Mutational analysis of a minibinder against a Mesorhizobium sulfotransferase domain

The target is a sulfotransferase domain-containing protein from Mesorhizobium.

Target sequence: MRFILIFRDPIKRAWSHWRMETSRGRDNVPFEYAVREGRRRLSEVAINHPARRTFSYVERGFYGKQICNLFRIFDRENVLLLRSDDLRREPIATLASIASFLRVGPFTFGDEIAGAIGHQDHAQPDDTDVDYLRGLYREDIELFTKVSKLKVDDWLTSGTQDGALS

Starting binder sequence: DDDERKLSVPVKVIFLDSPGLMIMTIDPKDNEAKEESEDDDDDDDDDKKLYNFLFRKLAKVIFSS

Predicted starting complex, target first:
Amino acid sequence: MRFILIFRDPIKRAWSHWRMETSRGRDNVPFEYAVREGRRRLSEVAINHPARRTFSYVERGFYGKQICNLFRIFDRENVLLLRSDDLRREPIATLASIASFLRVGPFTFGDEIAGAIGHQDHAQPDDTDVDYLRGLYREDIELFTKVSKLKVDDWLTSGTQDGALS
Amino acid sequence: DDDERKLSVPVKVIFLDSPGLMIMTIDPKDNEAKEESEDDDDDDDDDKKLYNFLFRKLAKVIFSS
């Protein structure tokens, strides 16, 4: 069995997650409350209740802990760790890495890449909430970097370098 | 004649960047790819586009003959 895991800046993940749940009517609290009160809200729902996924905005972003647990079970040579930003920004190179990892033939490309990947400008969380989340994730992302060897120096920032500016 | 290799072991692609935890499972013995999500309405259109792009590329390489 081989695994490919695709990651995103956990602050941007939490923001996207909260935006989706509020837009779908599953949550109605401000983002600042959602990220600060998440564990208390989780303690109030049953383990199989759908709200446990809904309220996990922060908890699902602790990637360092997640990949450490994964590597206790599976060999690193059977796991490829990728950033979703690399697949969006450098799809040809990223797909070549996937093909090499899977030991399959090269992917074919046509005119379909530009429109198929998707790219949207999203509102950003308030700087105060970014600072709070940076504090929560800092040690875990240091662990993630050490274990994964991915270059994620641009994570846990205000997101000032999105899109064509990079 | 193309010098393409075929997938020899099962692969699971896990989108940890997505709210819905989208999962793609490809097993060469089943001759098809399988999709999984915790909730089929949970992910935004931008995340789904990336998932569908990768799904199509992997399916073409593995099941094209």

All structures here are computed, and every effect on binding is a prediction drawn from them, not a measurement.

For the Leu16Lys variant, predicted affinity rises relative to the starting binder. Leu16, just past the binder's strand, lies against target Leu5 and Phe7 and hydrogen-bonds through its backbone to Ile6 and Arg13. Lysine preserves this arrangement and adds a hydrogen bond to target Gln66, although binder Pro19 loses its bond to target Arg60. Lysine's long aliphatic stem and polar tip plausibly suit a greasy patch with a polar edge. This variant becomes the template, the best design so far, on which further mutations are made.

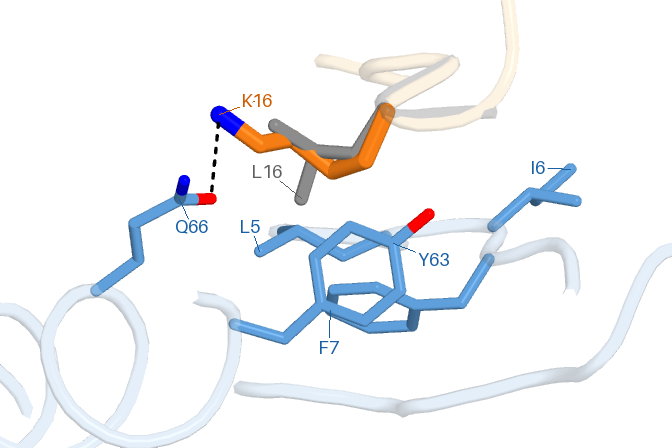
Leu16Lys near target Leu5, Phe7 and Gln66, with the old side chain gray, the new one orange and target residues blue. The close-ups each come from a single predicted structure, whose polar contacts are dashed; the text follows the consensus of the predictions, so the two can differ.

Phe53Trp+Ser64Leu is predicted to be a worse binder than the template. Phe53, on the binder's helix, rests on target Leu95, Ile113, Ala116 and Ile117. The larger indole reaches Pro91 and Glu112 but leaves Ile117, which may reflect a poorer fit to this hydrophobic surface. Position 64 makes no lasting contact with either side chain.

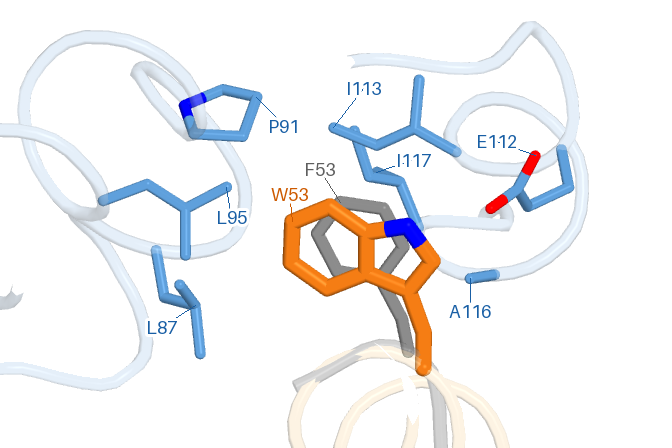
Phe53Trp among target Pro91, Leu95, Ile113 and Ile117.

The Phe15Tyr+Leu58Ile variant is expected to bind far less tightly than the template. Strand position 15 still touches target Ile6, while helix position 58 keeps target Phe107 and adds Ile98. Elsewhere, backbone hydrogen bonds from binder Arg5 to target Gly105 and from binder Asp17 to target Ile6 disappear. An added hydroxyl or a β-branched helix residue could disturb the fit, but the two cannot be separated.

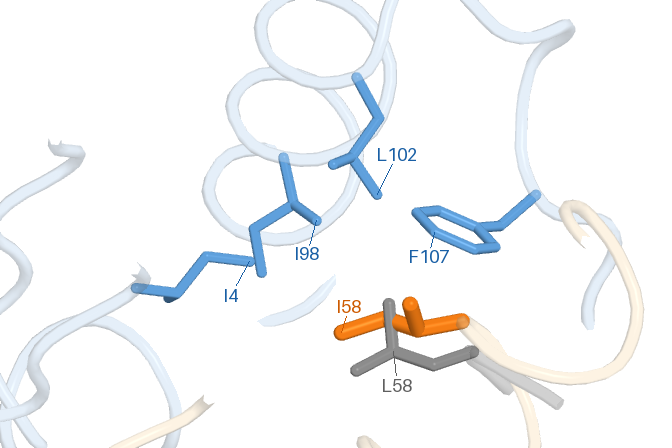
Leu58Ile near target Ile98, Leu102 and Phe107.

Our model suggests that Ile14Ala+Asp46Trp severely hinders recognition of the target. Alanine maintains the strand's backbone pairing with target Ile4 and Ile6 but no longer reaches Leu5. In the helix, Asp46 lies against target Gly118 and His119 and hydrogen-bonds to the His119 backbone, whereas tryptophan merely grazes target Ser16. Either loss could contribute.

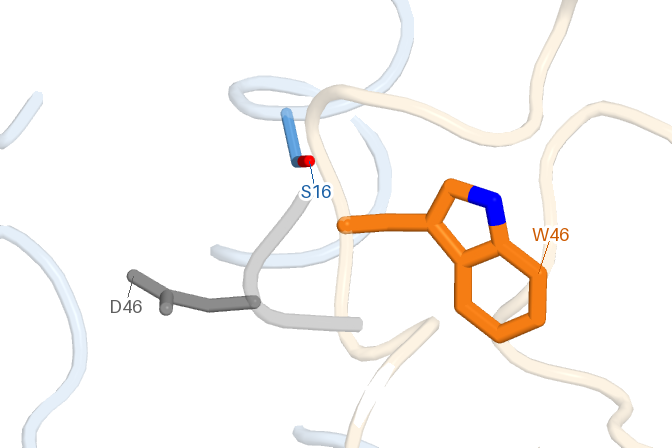
Asp46Trp near target Ser16, with the old binder superimposed on the new pose.

The Leu7Val+Pro10Met variant is predicted to bind far less strongly, and modeling finds no reliable placement for it. In the template, binder Leu7 covers target Leu102 and Val104, and binder Pro10 sits against target Met1 while pairing with the Arg2 backbone. A shorter side chain and the loss of proline's rigidity might loosen the approach to the strand, but there are no dependable new contacts to confirm this.

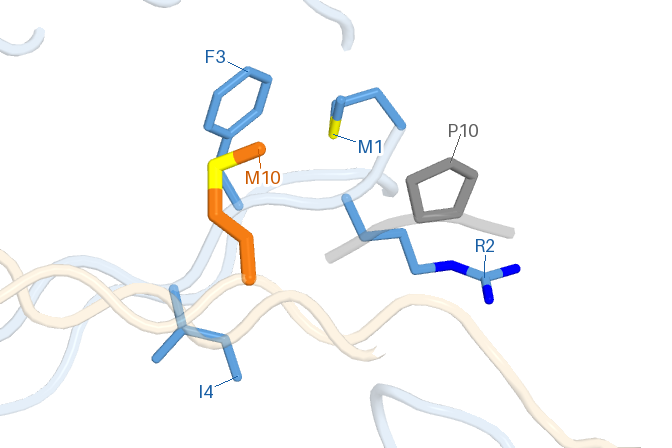
Pro10Met beside target Met1 and Arg2, with the variant superimposed on the earlier design's pose.

For the Asp17Glu+Asp46Glu variant, predicted affinity stays about level, and the template is retained. Glu17 remains against target Arg8 and hydrogen-bonds to Ser84, but gives up the backbone bond to Ile6. Glu46 still touches target His119 without the former hydrogen bond or the Gly118 contact. Both mutations preserve negative charge near an arginine-rich surface, which may explain the tolerance.

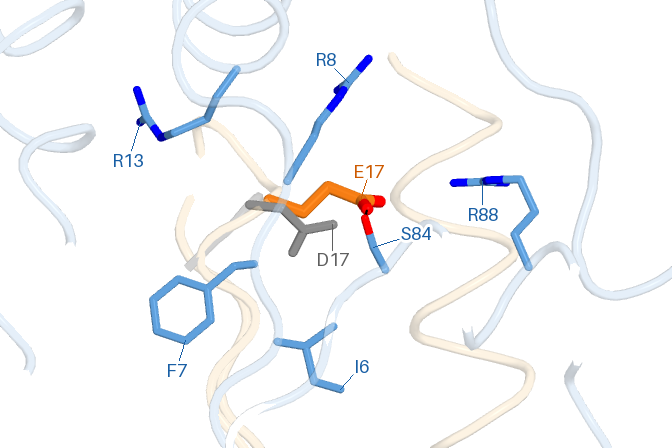
Asp17Glu near target Ile6, Arg8 and Ser84.

Leu7Val+Pro19Leu is modeled as a far worse binder than the template. Val7 holds target Leu102 but loses Val104, and loop position 19 shifts from target His17 to Met20. Nearby, binder Lys16 loses its bond to target Arg13 and binder Asp17 its bond to target Ile6. Proline may hold this loop in shape, though Leu7Val could share the responsibility.

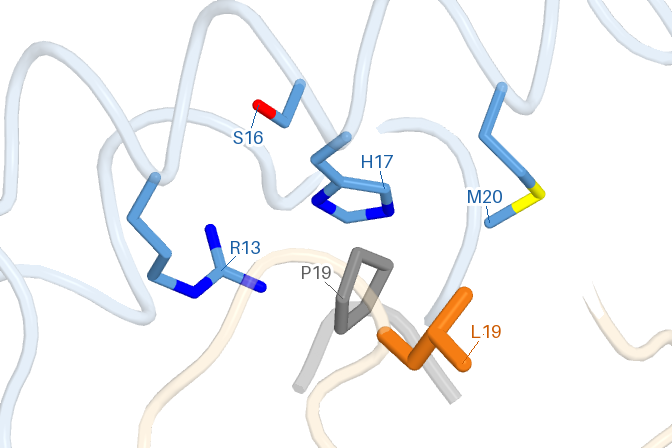
Pro19Leu near target Arg13, His17 and Met20.

The Lys16Gln variant should, by prediction, bind much less tightly than the template. Glutamine keeps the Phe7 contact and the hydrogen bonds to target Ile6 and Gln66, but loses Leu5 and the backbone bond to Arg13. Reaching Gln66 is therefore not sufficient. Lysine's longer nonpolar stem, and perhaps its charge, appear to matter as well.

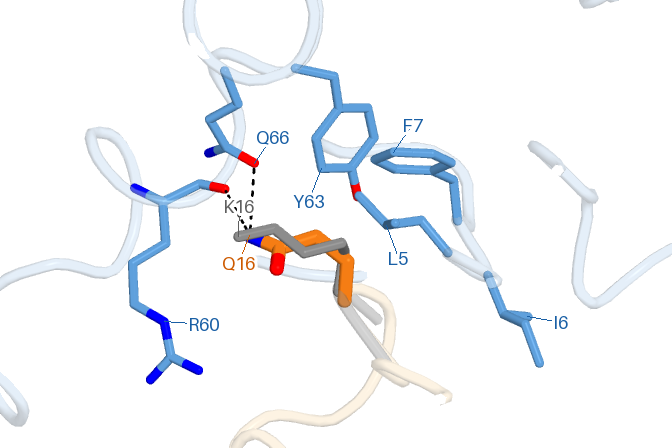
Lys16Gln near target Leu5, Phe7 and Gln66.

Our model suggests that Asp44Glu+Val61Lys enhances recognition of the target. Loop position 44 has no persistent contact before or after. In the helix, Val61 rests on target Val104 and Phe107; lysine retains both, adds Gly105 and hydrogen-bonds to the backbone of Gly105 and Pro106. An amine meeting exposed carbonyls is a plausible source of the gain, although neither mutation is tested alone and binder Asp41 also gains a salt bridge to target Arg24 as Asp42 loses one. Both mutations join Lys16 in the new template.

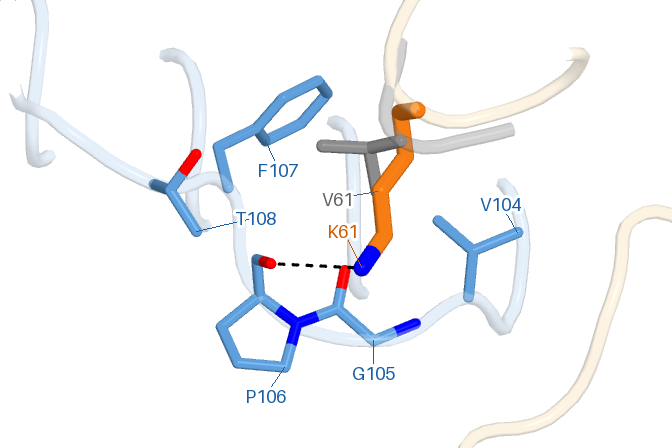
Val61Lys beside target Val104, Gly105, Pro106 and Phe107.

The Asp3Gly+Phe53Trp variant is predicted to bind less strongly than this new template. Binder position 3 stays clear of the target. Trp53 keeps target Leu95 and Ala116 and gains Leu87, but abandons Pro91, Ile113 and Ile117, suggesting that the larger ring settles differently.

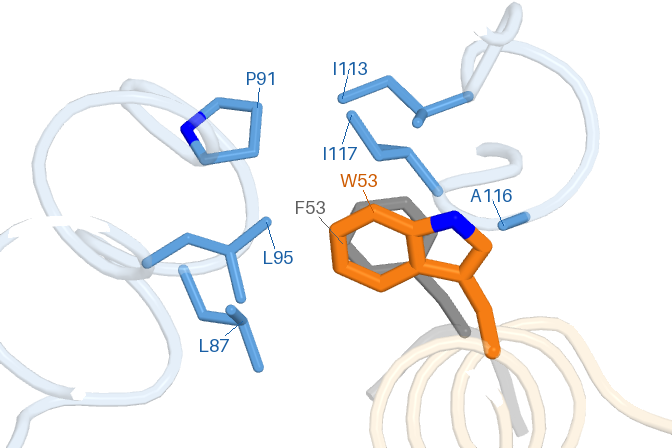
Phe53Trp among target Leu87, Leu95, Ile113 and Ile117.

For the Leu7Val+Phe53Trp variant, predicted affinity falls. Val7 only brushes target Leu102 and Val104, whereas leucine sits firmly on Leu102. Trp53 loses target Pro91 and Ile117, and binder Asp46 loses a backbone hydrogen bond to target Arg88. Both mutated sites thus give up hydrophobic contact, and either may be costly.

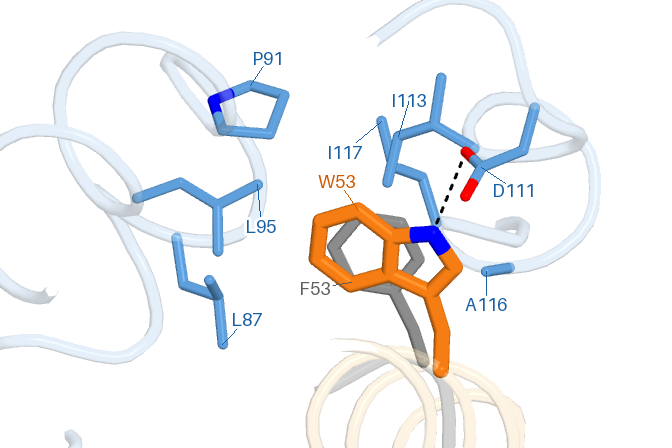
Phe53Trp near target Pro91, Leu95, Ala116 and Ile117.

Asp40Glu+Ser64His is predicted to be about as good a binder as the template, which remains in place. Neither loop position engages the target consistently, with the old side chains or the new, so little change is unsurprising.

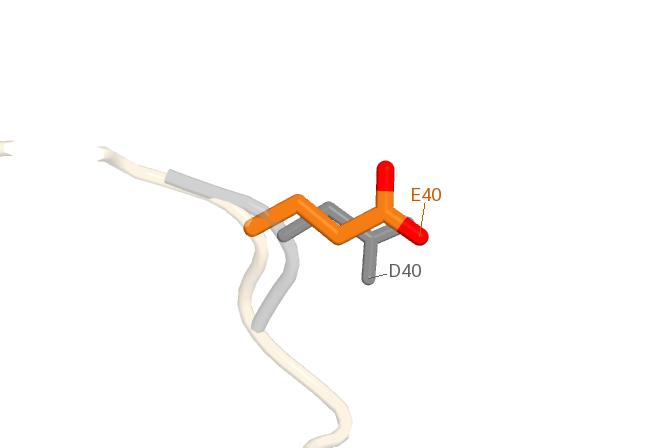
Asp40Glu, with no target residue close enough to be drawn.

The Phe53Trp variant is expected to bind less tightly than the template. Tryptophan gains target Leu87 and Glu112 but loses Pro91 and Ile117, and binder Leu50 parts from target Ser84. This single mutation shows that Trp53 carries a predicted penalty of its own. The contact with target Ile117 is lost in every variant containing Trp53, so the site seems better matched to the smaller phenyl ring.

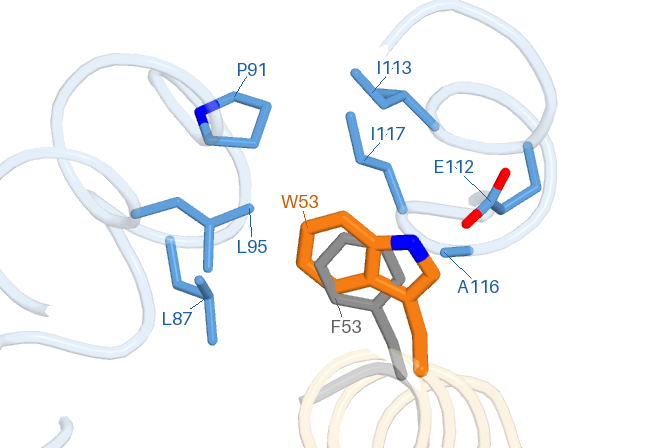
Phe53Trp among target Leu87, Pro91, Glu112 and Ile117.

Our model suggests that Lys16Tyr+Glu38Trp hinders recognition of the target. Tyr16 keeps target Leu5, Phe7 and the Gln66 hydrogen bond and adds Tyr63, but loses the backbone bond to Arg13. In the acidic loop, Trp38 still touches target Arg53 but forfeits the hydrogen bond to it and the salt bridge to Arg60. The added aromatic contact apparently fails to offset these polar losses.

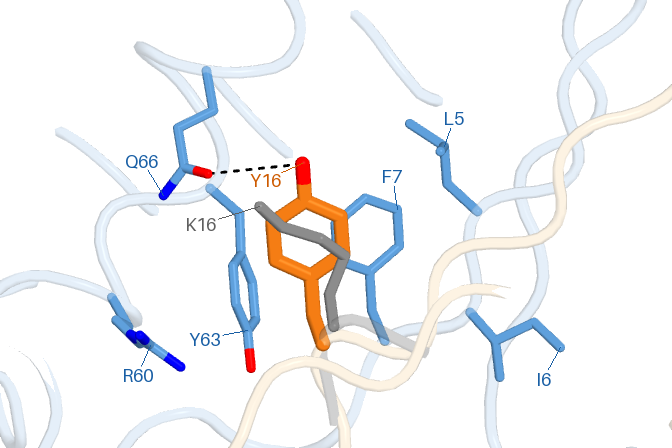
Lys16Tyr near target Leu5, Phe7, Tyr63 and Gln66.

The Pro19Trp+Ile62Met variant is expected to bind much less strongly. Trp19 moves off target His17 to lie on Met20 and Arg24, while helix position 62 loses a marginal contact with target Val104. Binder Lys16 and Asp17 lose their backbone bonds to target Arg13 and Ile6, respectively, just as with Leu19. The recurrence supports a structural role for Pro19, although neither replacement is isolated.

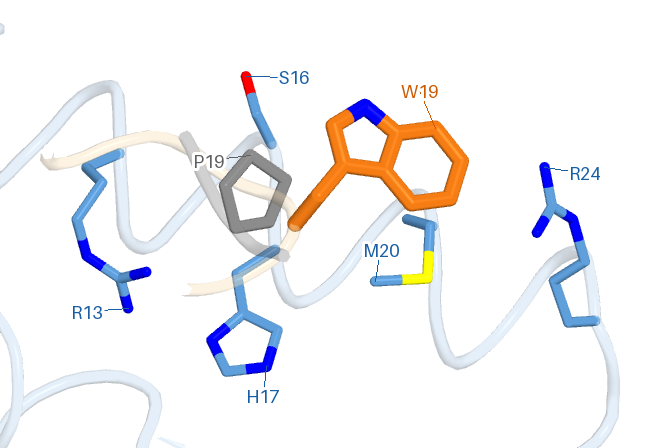
Pro19Trp near target His17, Met20 and Arg24.

For the Lys16Val+Asp41Glu variant, predicted affinity falls relative to the template. Val16 retains target Leu5, Phe7 and the backbone bonds and adds Tyr63, but cannot hydrogen-bond to Gln66. Loop residue Glu41 moves its salt bridge from target Arg24 to Arg26. The effects are not separable, but of the residues tried at position 16, only lysine combines Leu5 packing with bonds to both Arg13 and Gln66.

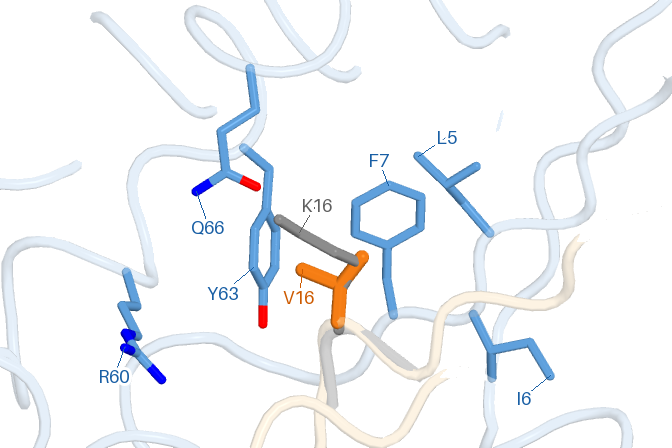
Lys16Val near target Leu5, Phe7, Tyr63 and Gln66.

The best design overall is Leu16Lys+Asp44Glu+Val61Lys, which has a confidently modeled interface and is predicted to bind far better than the starting binder.

Final binder sequence: DDDERKLSVPVKVIFKDSPGLMIMTIDPKDNEAKEESEDDDDDEDDDKKLYNFLFRKLAKKIFSS

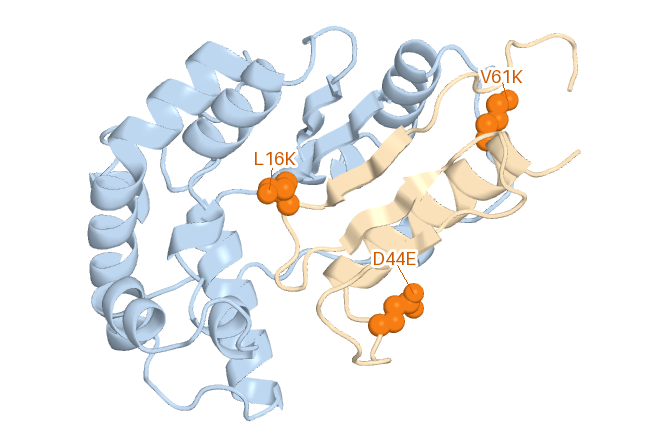
The final complex, with the target pale blue, the binder pale orange and side chains that differ from the start shown as orange spheres.

Taken together, the predictions favor a binder that pairs its backbone with the target strand from Arg2 to Ile6 and covers it with hydrophobic side chains, here Val11, Val13, Ile14 and Phe15. Leu7 and Pro10 lead into this segment, and Pro19 appears to shape its exit. On the binder's helix, Leu50, Phe53 and Leu58 cover the target surface that includes Leu87, Leu95, Phe107 and Ile117, with phenylalanine preferred at position 53.

At the edges of these patches, the predictions favor lysine, whose stem can pack while its tip hydrogen-bonds: at position 16 toward target Gln66 and, less certainly, at position 61 toward the backbone of target Gly105 and Pro106. Acidic residues at binder positions 17, 38, 39, 41, 46 and 47 complement a surface bearing target Arg8, Arg24, Arg26, Arg60 and Arg88, whereas positions 40 and 64 appear permissive.

The clearest changes to avoid are Phe53Trp and Lys16Gln, each predicted to weaken binding by itself. On the weaker evidence of paired mutations, the predictions also disfavor replacing either proline, shortening Leu7 or Ile14, putting tyrosine or valine at position 16, combining Tyr15 with Ile58, and exchanging the acids at positions 38 and 46 for tryptophan.